# Exploring a minibinder for adenosine 5'-phosphosulfate reductase

The target is adenosine 5'-phosphosulfate reductase from Betaproteobacteria.

Target sequence: MNIVNFRLNSFVKTVLDALNNIVTDYKPAVFASSLAAEDMVLTDLILRNNFDINIFTLNTGRLHSETLNMLNKIYLTYKYKIKVYYPLNSEVNNYIFKNGINAFYDSVQMRKKCCYIRKVKPLKKALIGNKSWITGQRRTQSITRSNLVLKEKDIIHNGIIKFNPLYNWLEKDIWNYINTYNVPYNTLYDNGYLSIGCEPCTRPTEKGKDIRSGRWWWENSNIKECGLHVLDGKLIRIKSQKGI

Starting binder: RSLYALFREAMSPDRIASPRADELVAEIGRQARDIYFAQLLLNLKLSQAPAWRRRSRARRRGYRRVMRRLIRIAARFSPRIGRRYRRAFRAVQ

Predicted complex (target, then binder):
């Protein structure tokens, strides 16, 4: 084993410097963890160094059991209880009553309404009272993230400062860290998953396909030719180079 | 106070040659719960070793002292890993 990994160490140092800046100048700060591999790198760095940053996750009510089990793995490893936010039960029940339990398969509008109730509203609640928040997002996760930067003003959340310390990490850098420092991770990654969201909206990524191709896979156009497709109207990638 | 902040202060030009650096490294040693923490700090500093060679004699001596103490912290958790870090540290001096 090579003790001196210059690339990984340079990336880790940049993250530690950012986390130190956050706790010095941008408290109160919270880290929004989806319990994904990227989020476990940040969890390890935050908890192992005792940074004063609160970690939370959103339990949508539709997560894989393997994802929920990450809360137990984190407690056993770090003796830390991640704060869990839930959607408002009455809104979930009303959505199901009016539209059906799996209505998010019926249209993009129904899927966005589901995500609003189960993710967007609980996220807004979790951010209240904080000067900054942190994500594990990376540029190479999707075309919508290709211009992601380390630090930005988050207009959607009332100008709270958003930090993306892993913005320039590659997938290999994530796994190099996890393996080097024996970081717990979701076992679904051992079963062909490269991007993990809610269980009914996630399936294993096909070999050679974009990392997020298993997310909302039913929402493509019937003639889509790209490795990545975003149906909310902002980004569409055609798989064929001729149609790009 | 985060352990990374303790480490940064201990290694700073203002502290590295003083008894304050020793106090900060001792606190790091008290808070370390496994080898992965000591491994993280050692990996960071070993990748930066060339920069400290341009410092004063007192700062270079302080740097060596702090590094040896961090390696001893790692060796508490694994003597084998401690020996590997001692070799790596010797190789970059």
């Amino acid at each position: 084993m090579n003790i001196v990994n210059f690339r990984l160490n340079s990336f880790v140092k940049t993250v530690l410097d950012a986390l130190n800046n956050i706790v010095t100048d941008y408290k109160p700060a919270v880290f929004a963890s989806s319990l994904a591999a990227e989020d476990m790198v940040l969890t390890d760095l935050i908890l192992r160094n005792n940074f004063d940053i609160n970690i939370f996750t959103l339990n949508t009510g539709r997560l894989h059991s393997e994802t929920l089990n990450m809360l137990n793995k984190i407690y056993l490893t770090y003796k830390y209880k991640i704060k869990v936010y839930y959607p408002l039960n009455s809104e979930v029940n009303n959505y199901i009553f009016k539209n059906g339990i799996n209505a998010f398969y019926d249209s993009v509008q129904m899927r966005k309404k589901c995500c609003y109730i189960r993710k967007v509203k609980p996220l807004k609640k979790a951010l209240i009272g904080n000067k900054s928040w942190i994500t594990g997002q990376r540029r190479t996760q999707s075309i919508t993230r290709s211009n992601l930067v380390l630090k930005e003003k988050d207009i959607i959340h009332n100008g709270i400062i958003k930090f993306n310390p892993l913005y320039n990490w590659l997938e290999k850098d994530i796994w190099n860290y996890i393996n080097t420092y024996n970081v717990p991770y979701n076992t679904l990654y051992d079963n062909g998953y490269l991007s993990i969201g809610c269980e009914p909206c996630t399936r294993p990524t096909e070999k050679g396909k974009d990392i997020r191709s298993g997310r909302w896979w039913w929402e493509n156009s019937n003639i889509k030719e790209c490795g990545l497709h975003v149906l909310d109207g902002k980004l569409i990638r055609i798989k064929s180079q001729k149609g790009i | 106070r985060s352990l990374y902040a303790l480490f940064r202060e201990a290694m700073s030009p203002d502290r590295i040659a003083s008894p304050r650096a020793d106090e900060l490294v001792a606190e790091i040693g008290r808070q370390a719960r496994d080898i992965y923490f000591a491994q993280l700090l050692l990996n960071l500093k070993l990748s930066q070793a060339p920069a400290w060679r341009r410092r004063s004699r007192a700062r270079r001596r302080g740097y060596r002292r702090v590094m040896r103490r961090l390696i001893r912290i790692a060796a508490r958790f694994s003597p084998r890993i401690g020996r590997r870090y001692r070799r790596a540290f010797r190789a970059v001096q």

All structures here are computed, and every verdict on binding is a prediction drawn from them, not a measurement.

## Step 1: N43V

What happens when N43, in the binder's third helix, becomes valine?

Prediction: Affinity is expected to fall sharply. N43 makes a backbone hydrogen bond with target N9 and also hydrogen-bonds to target Y181, whereas the variant cannot be placed reliably on the target. Valine's side chain cannot hydrogen-bond, which may explain the loss. The starting design remains the running best.

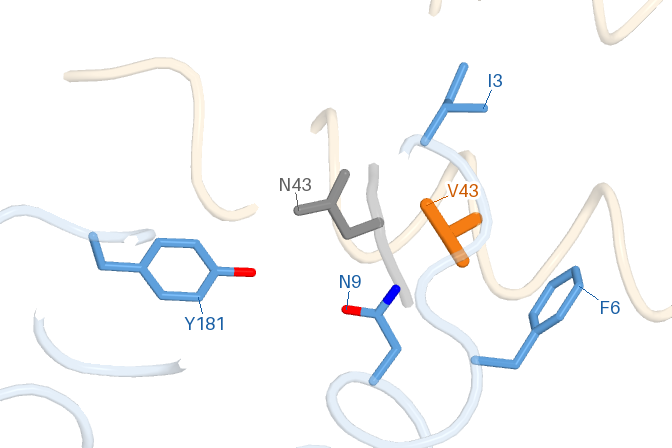
N43V near target F6, N9 and Y181, with the old side chain gray, the new one orange and target residues blue. Here and below, any dashes link polar atoms that lie close in one sampled model; the text counts only contacts that most of the models share.

## Step 2: F37E, S47P and Y85N

How does the binder respond to F37E and S47P in helix 3, together with Y85N in helix 5?

Prediction: It is expected to be a much weaker binder. Originally F37 rests against target R48, S47 against target F6 and N9, and Y85 against target I3. The variant's position is uncertain. Proline tends to disrupt helices and is a plausible culprit, but no mutation is tested alone. All three are dropped.

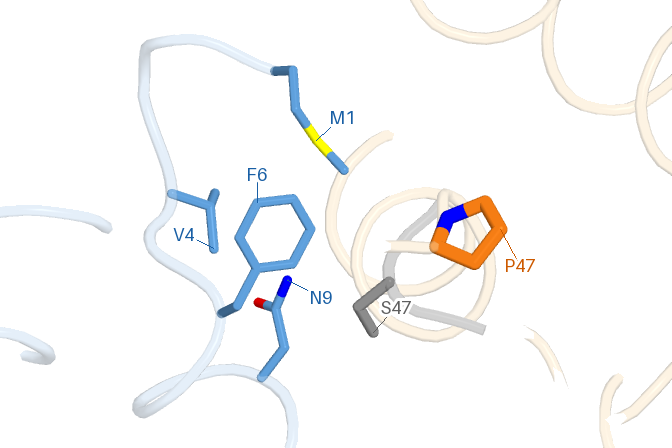
S47P beside target V4, F6 and N9.

## Step 3: Q39V

Does valine suit position 39 of the binder's third helix?

Prediction: Predicted affinity falls steeply. Q39 lies against target Y181, and with valine no dependable binding arrangement emerges. A short side chain that branches next to the backbone may reach the ring poorly or sit less comfortably in the helix. Q39 stays.

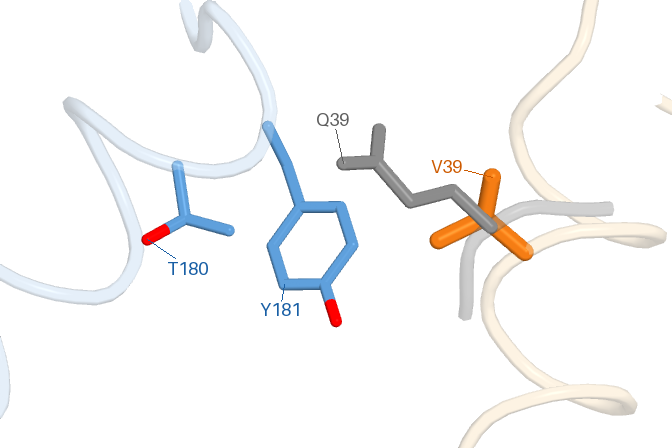
Q39V laid onto the earlier pose, near target T180 and Y181.

## Step 4: Q39M

What about methionine at the same position?

Prediction: Q39M is expected to give a stronger binder, and it becomes the running best. M39 only grazes target T180 and Y181, where glutamine lay against Y181, so the contacts do not explain the gain. Unlike valine, glutamine and methionine are long, flexible and comfortable in helices, which may be what this position prefers.

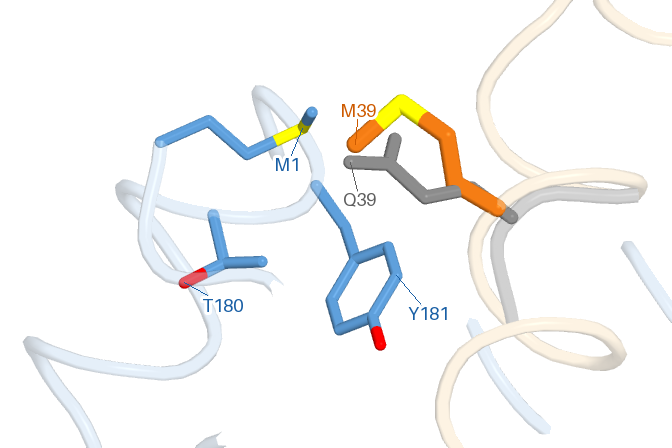
Q39M with target T180 and Y181.

## Step 5: F37A, A49Y and I73V

What follows from F37A and A49Y in helix 3, combined with I73V in helix 4?

Prediction: Predicted affinity rises, and all three mutations join the running best. Binder F37 leaned on target R48 and N49, while alanine merely brushes R48. Binder positions 49 and 73 have no lasting target contact before or after.

Elsewhere, binder D34 settles against target R48, and binder Y4 trades its packing with target N49 for a backbone hydrogen bond. Removing the ring may make room around R48, though the credit belongs to the set.

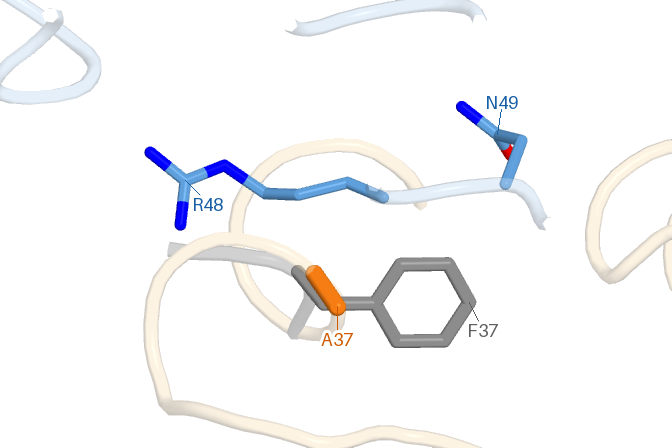
F37A beside target R48 and N49.

## Step 6: D34N, Y36W and N43Q

How do D34N, in a binder loop, and Y36W and N43Q, in helix 3, fare together?

Prediction: The combination is predicted to be very harmful and is discarded. In the running best, D34 forms a salt bridge with target R48, Y36 lies against target R48, Y181 and N182, and N43 links to target N9 and Y181. The variant has no trustworthy placement. Removing the charge at 34, enlarging the ring at 36 or lengthening the amide at 43 could each be responsible.

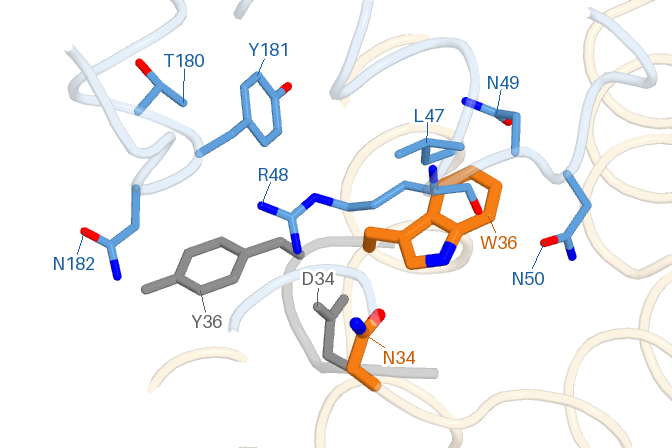
Y36W and D34N laid onto the earlier pose, near target R48, N49, Y181 and N182.

## Step 7: Y36D, L40R and S47V

What do Y36D, L40R and S47V do to the binder's third helix?

Prediction: A far weaker binder is expected, so none is kept. Before the change, Y36 covers target R48, Y181 and N182, L40 nestles against target L45 and Y181, and S47 touches target F6 and hydrogen-bonds to target N9. Afterward the model cannot settle on a complex. Putting arginine's charge against a largely nonpolar patch is probably costly, but its effect cannot be separated from the others.

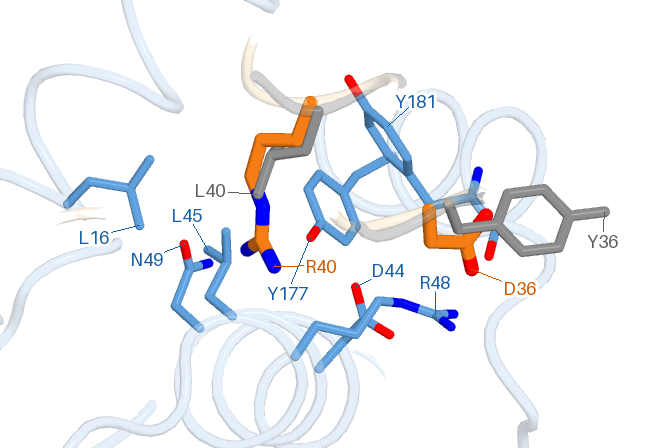
L40R and Y36D laid onto the earlier pose, near target L45, R48, Y177 and Y181.

## Step 8: I81T

Does replacing I81 with threonine, in the binder's fifth helix, matter?

Prediction: Predicted affinity drops heavily, and I81 is retained. This residue has no persistent target contact, yet the variant cannot be positioned with confidence. Contacts offer no explanation. Isoleucine may support the binder's own fold in a way that smaller, polar threonine cannot.

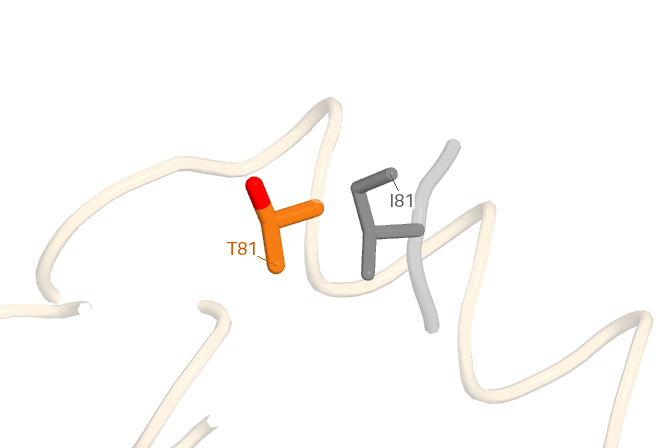
I81T, with no target residue close enough to be drawn.

## Step 9: A5T

What is the effect of A5T in the binder's first helix?

Prediction: The mutation is predicted to be harmful and is not carried forward. Alanine scarcely reaches target N20, while threonine hydrogen-bonds to it. Binder L44, S47 and R84 also gain packing with target V12, N9 and I3, respectively.

These additions do not account for a decline. Threonine favors helices less than alanine does, and an exposed hydrogen bond competes with water, so the cost may exceed the benefit.

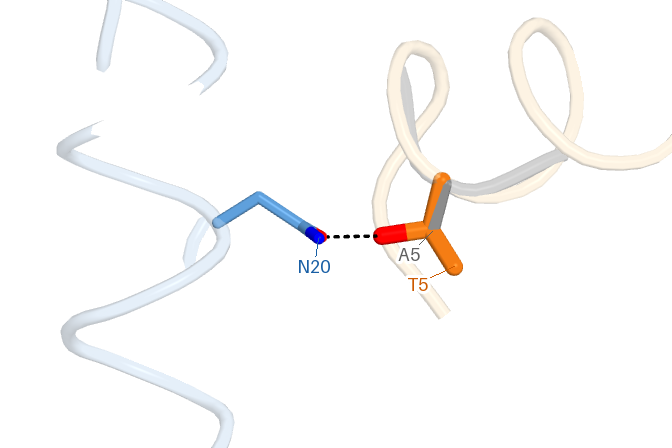
A5T next to target N20.

## Step 10: L41Q and Y85F

What if the binder takes L41Q in helix 3 and Y85F in helix 5?

Prediction: Predicted affinity falls a long way, leaving the running best unchanged. L41 makes only glancing contact with target N49, and Y85 rests on target I3. The variant has no reliable fit. Glutamine might disturb nonpolar packing within the binder, or the tyrosine hydroxyl might matter, and this pair cannot distinguish the two.

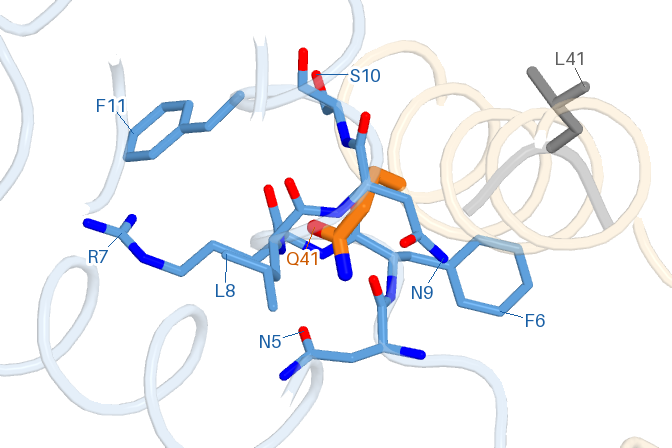
L41Q laid onto the earlier pose, with target residues N5 through F11.

## Step 11: N43I

How does isoleucine do at binder position 43?

Prediction: N43I is expected to make a much weaker binder and is set aside. Asparagine's hydrogen bonds with target N9 and Y181 give way to an uncertain complex. Valine fared likewise, as did the combination containing glutamine. The position seems to need asparagine's polarity, and perhaps its short reach too.

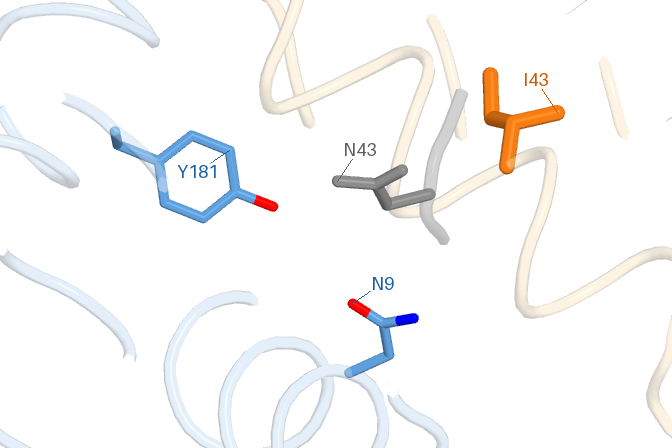
N43I laid onto the earlier pose, near target N9 and Y181.

## Step 12: Y4I

What happens if Y4, in the binder's first helix, becomes isoleucine?

Prediction: This is predicted to be severely harmful, so Y4 stays. The tyrosine lies against target L16, D17, N20 and F51, hydrogen-bonds to D17 and makes a backbone hydrogen bond with target N49. The variant lacks a credible placement. Isoleucine has neither the broad ring nor the hydroxyl, and both probably suit this partly nonpolar, partly polar site.

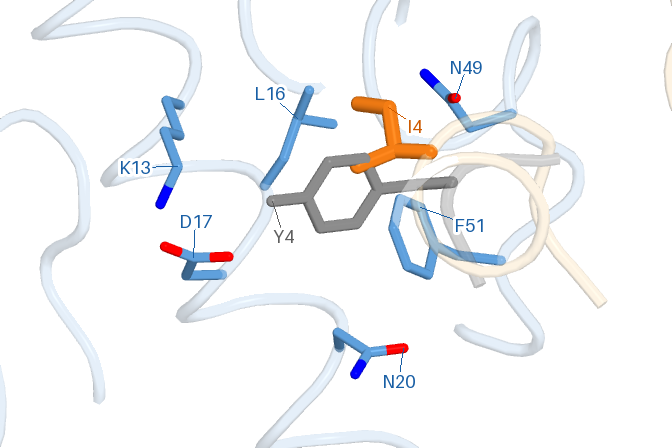
Y4I laid onto the earlier pose, among target L16, D17, N20, N49 and F51.

## Step 13: Y36Q

How does glutamine compare with tyrosine at position 36 in the binder's third helix?

Prediction: Y36Q is predicted to be harmless, with about the same affinity, and the running best keeps Y36. Glutamine still lies against target R48 and Y181 but loses N182. Binder L44 and R84 gain packing with target V12 and I3, and binder S47 swaps its hydrogen bond to target N9 for packing. Binder D34 loses its packing with R48.

An aromatic ring therefore seems optional here. Tryptophan and aspartate appeared only in combinations, so their own effects remain unknown.

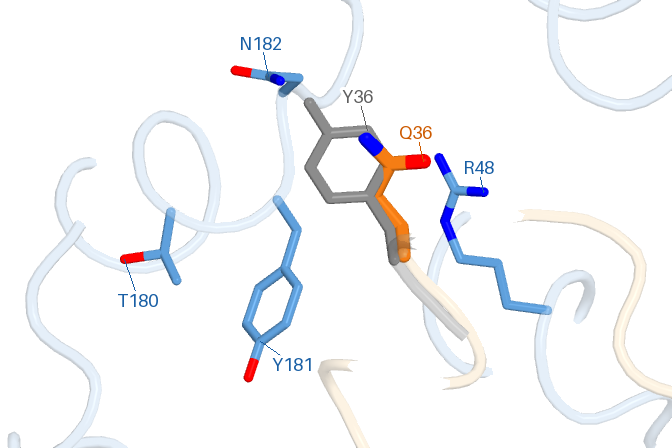
Y36Q beside target R48, Y181 and N182.

## Step 14: L40I and K45G

What comes of pairing L40I with K45G in the binder's third helix?

Prediction: The variant is expected to be a stronger binder and becomes the running best. I40 keeps leucine's contacts with target L45 and Y181 and adds target R48. Binder M39 now rests against Y181 too. Neither lysine nor glycine at binder position 45 contacts the target steadily. Isoleucine's shape may fit the patch more snugly, although K45G could contribute indirectly.

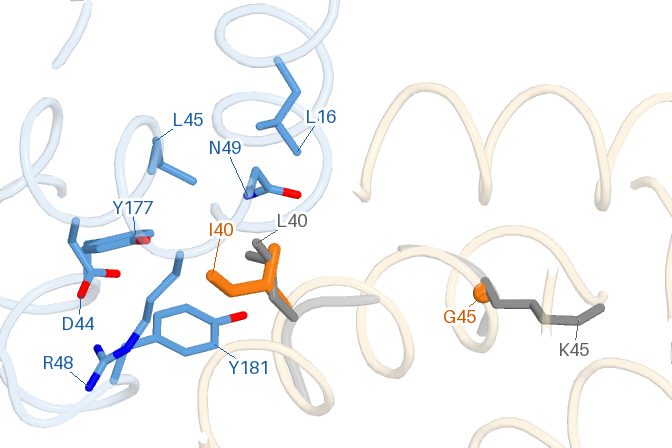
L40I and K45G, with target L45, R48 and Y181 among the residues drawn.

## Step 15: A37R

What does arginine do in place of A37, in the binder's third helix?

Prediction: Predicted affinity falls, and A37 is kept. Alanine just skims target R48. Arginine presses against that residue and hydrogen-bonds to its backbone, but also brings two positive charges close together. Repulsion may outweigh the new bond. Bulk could matter too, since alanine replaced phenylalanine here in a favorable combination.

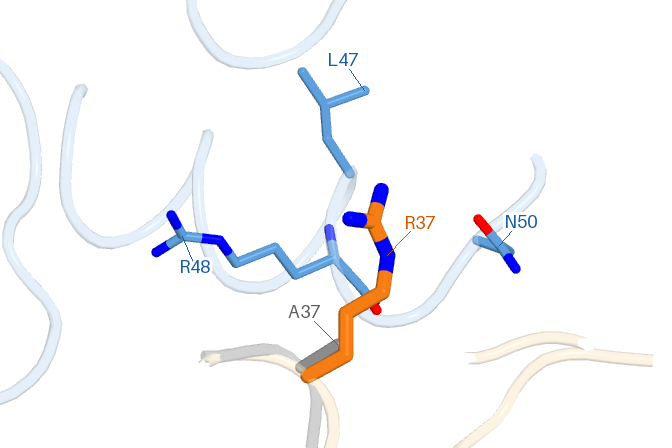
A37R near target L47, R48 and N50.

## The overall best design

The design from step 14 is the overall best, carrying F37A, Q39M, L40I, K45G, A49Y and I73V. It is expected to be a far stronger binder than the starting design, and its interface is modelled with confidence.

Final binder: RSLYALFREAMSPDRIASPRADELVAEIGRQARDIYAAMILLNLGLSQYPAWRRRSRARRRGYRRVMRRLIRVAARFSPRIGRRYRRAFRAVQ

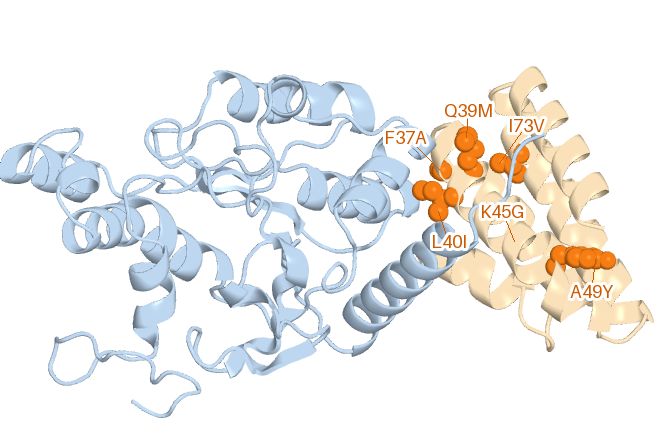
The whole final complex, with the target pale blue, the binder pale orange and side chains that differ from the start as orange spheres.

## What this target wants from a binder

The predictions favor an interface carried by the binder's N-terminal end and third helix. Position 4 needs tyrosine's ring and hydroxyl, it appears, to meet target L16, D17, N20 and F51. Beside it, binder L3 pairs its backbone with that of target N49.

Around target Y181, the predictions favor asparagine at binder position 43, methionine at 39 and a nonpolar residue at 40, where isoleucine came with K45G. Position 36 accepts tyrosine or glutamine. Near target R48, the best design has acidic D34 and small A37. Binder L44 and S47 extend the interface to target F6, N9 and K13, though neither was tested alone.

The predictions argue against valine or isoleucine at binder position 43, valine at 39, isoleucine at 4 and a positive charge at 37. They also discourage threonine at 5, despite its added hydrogen bond, and at 81, where isoleucine seems to matter without steadily touching the target.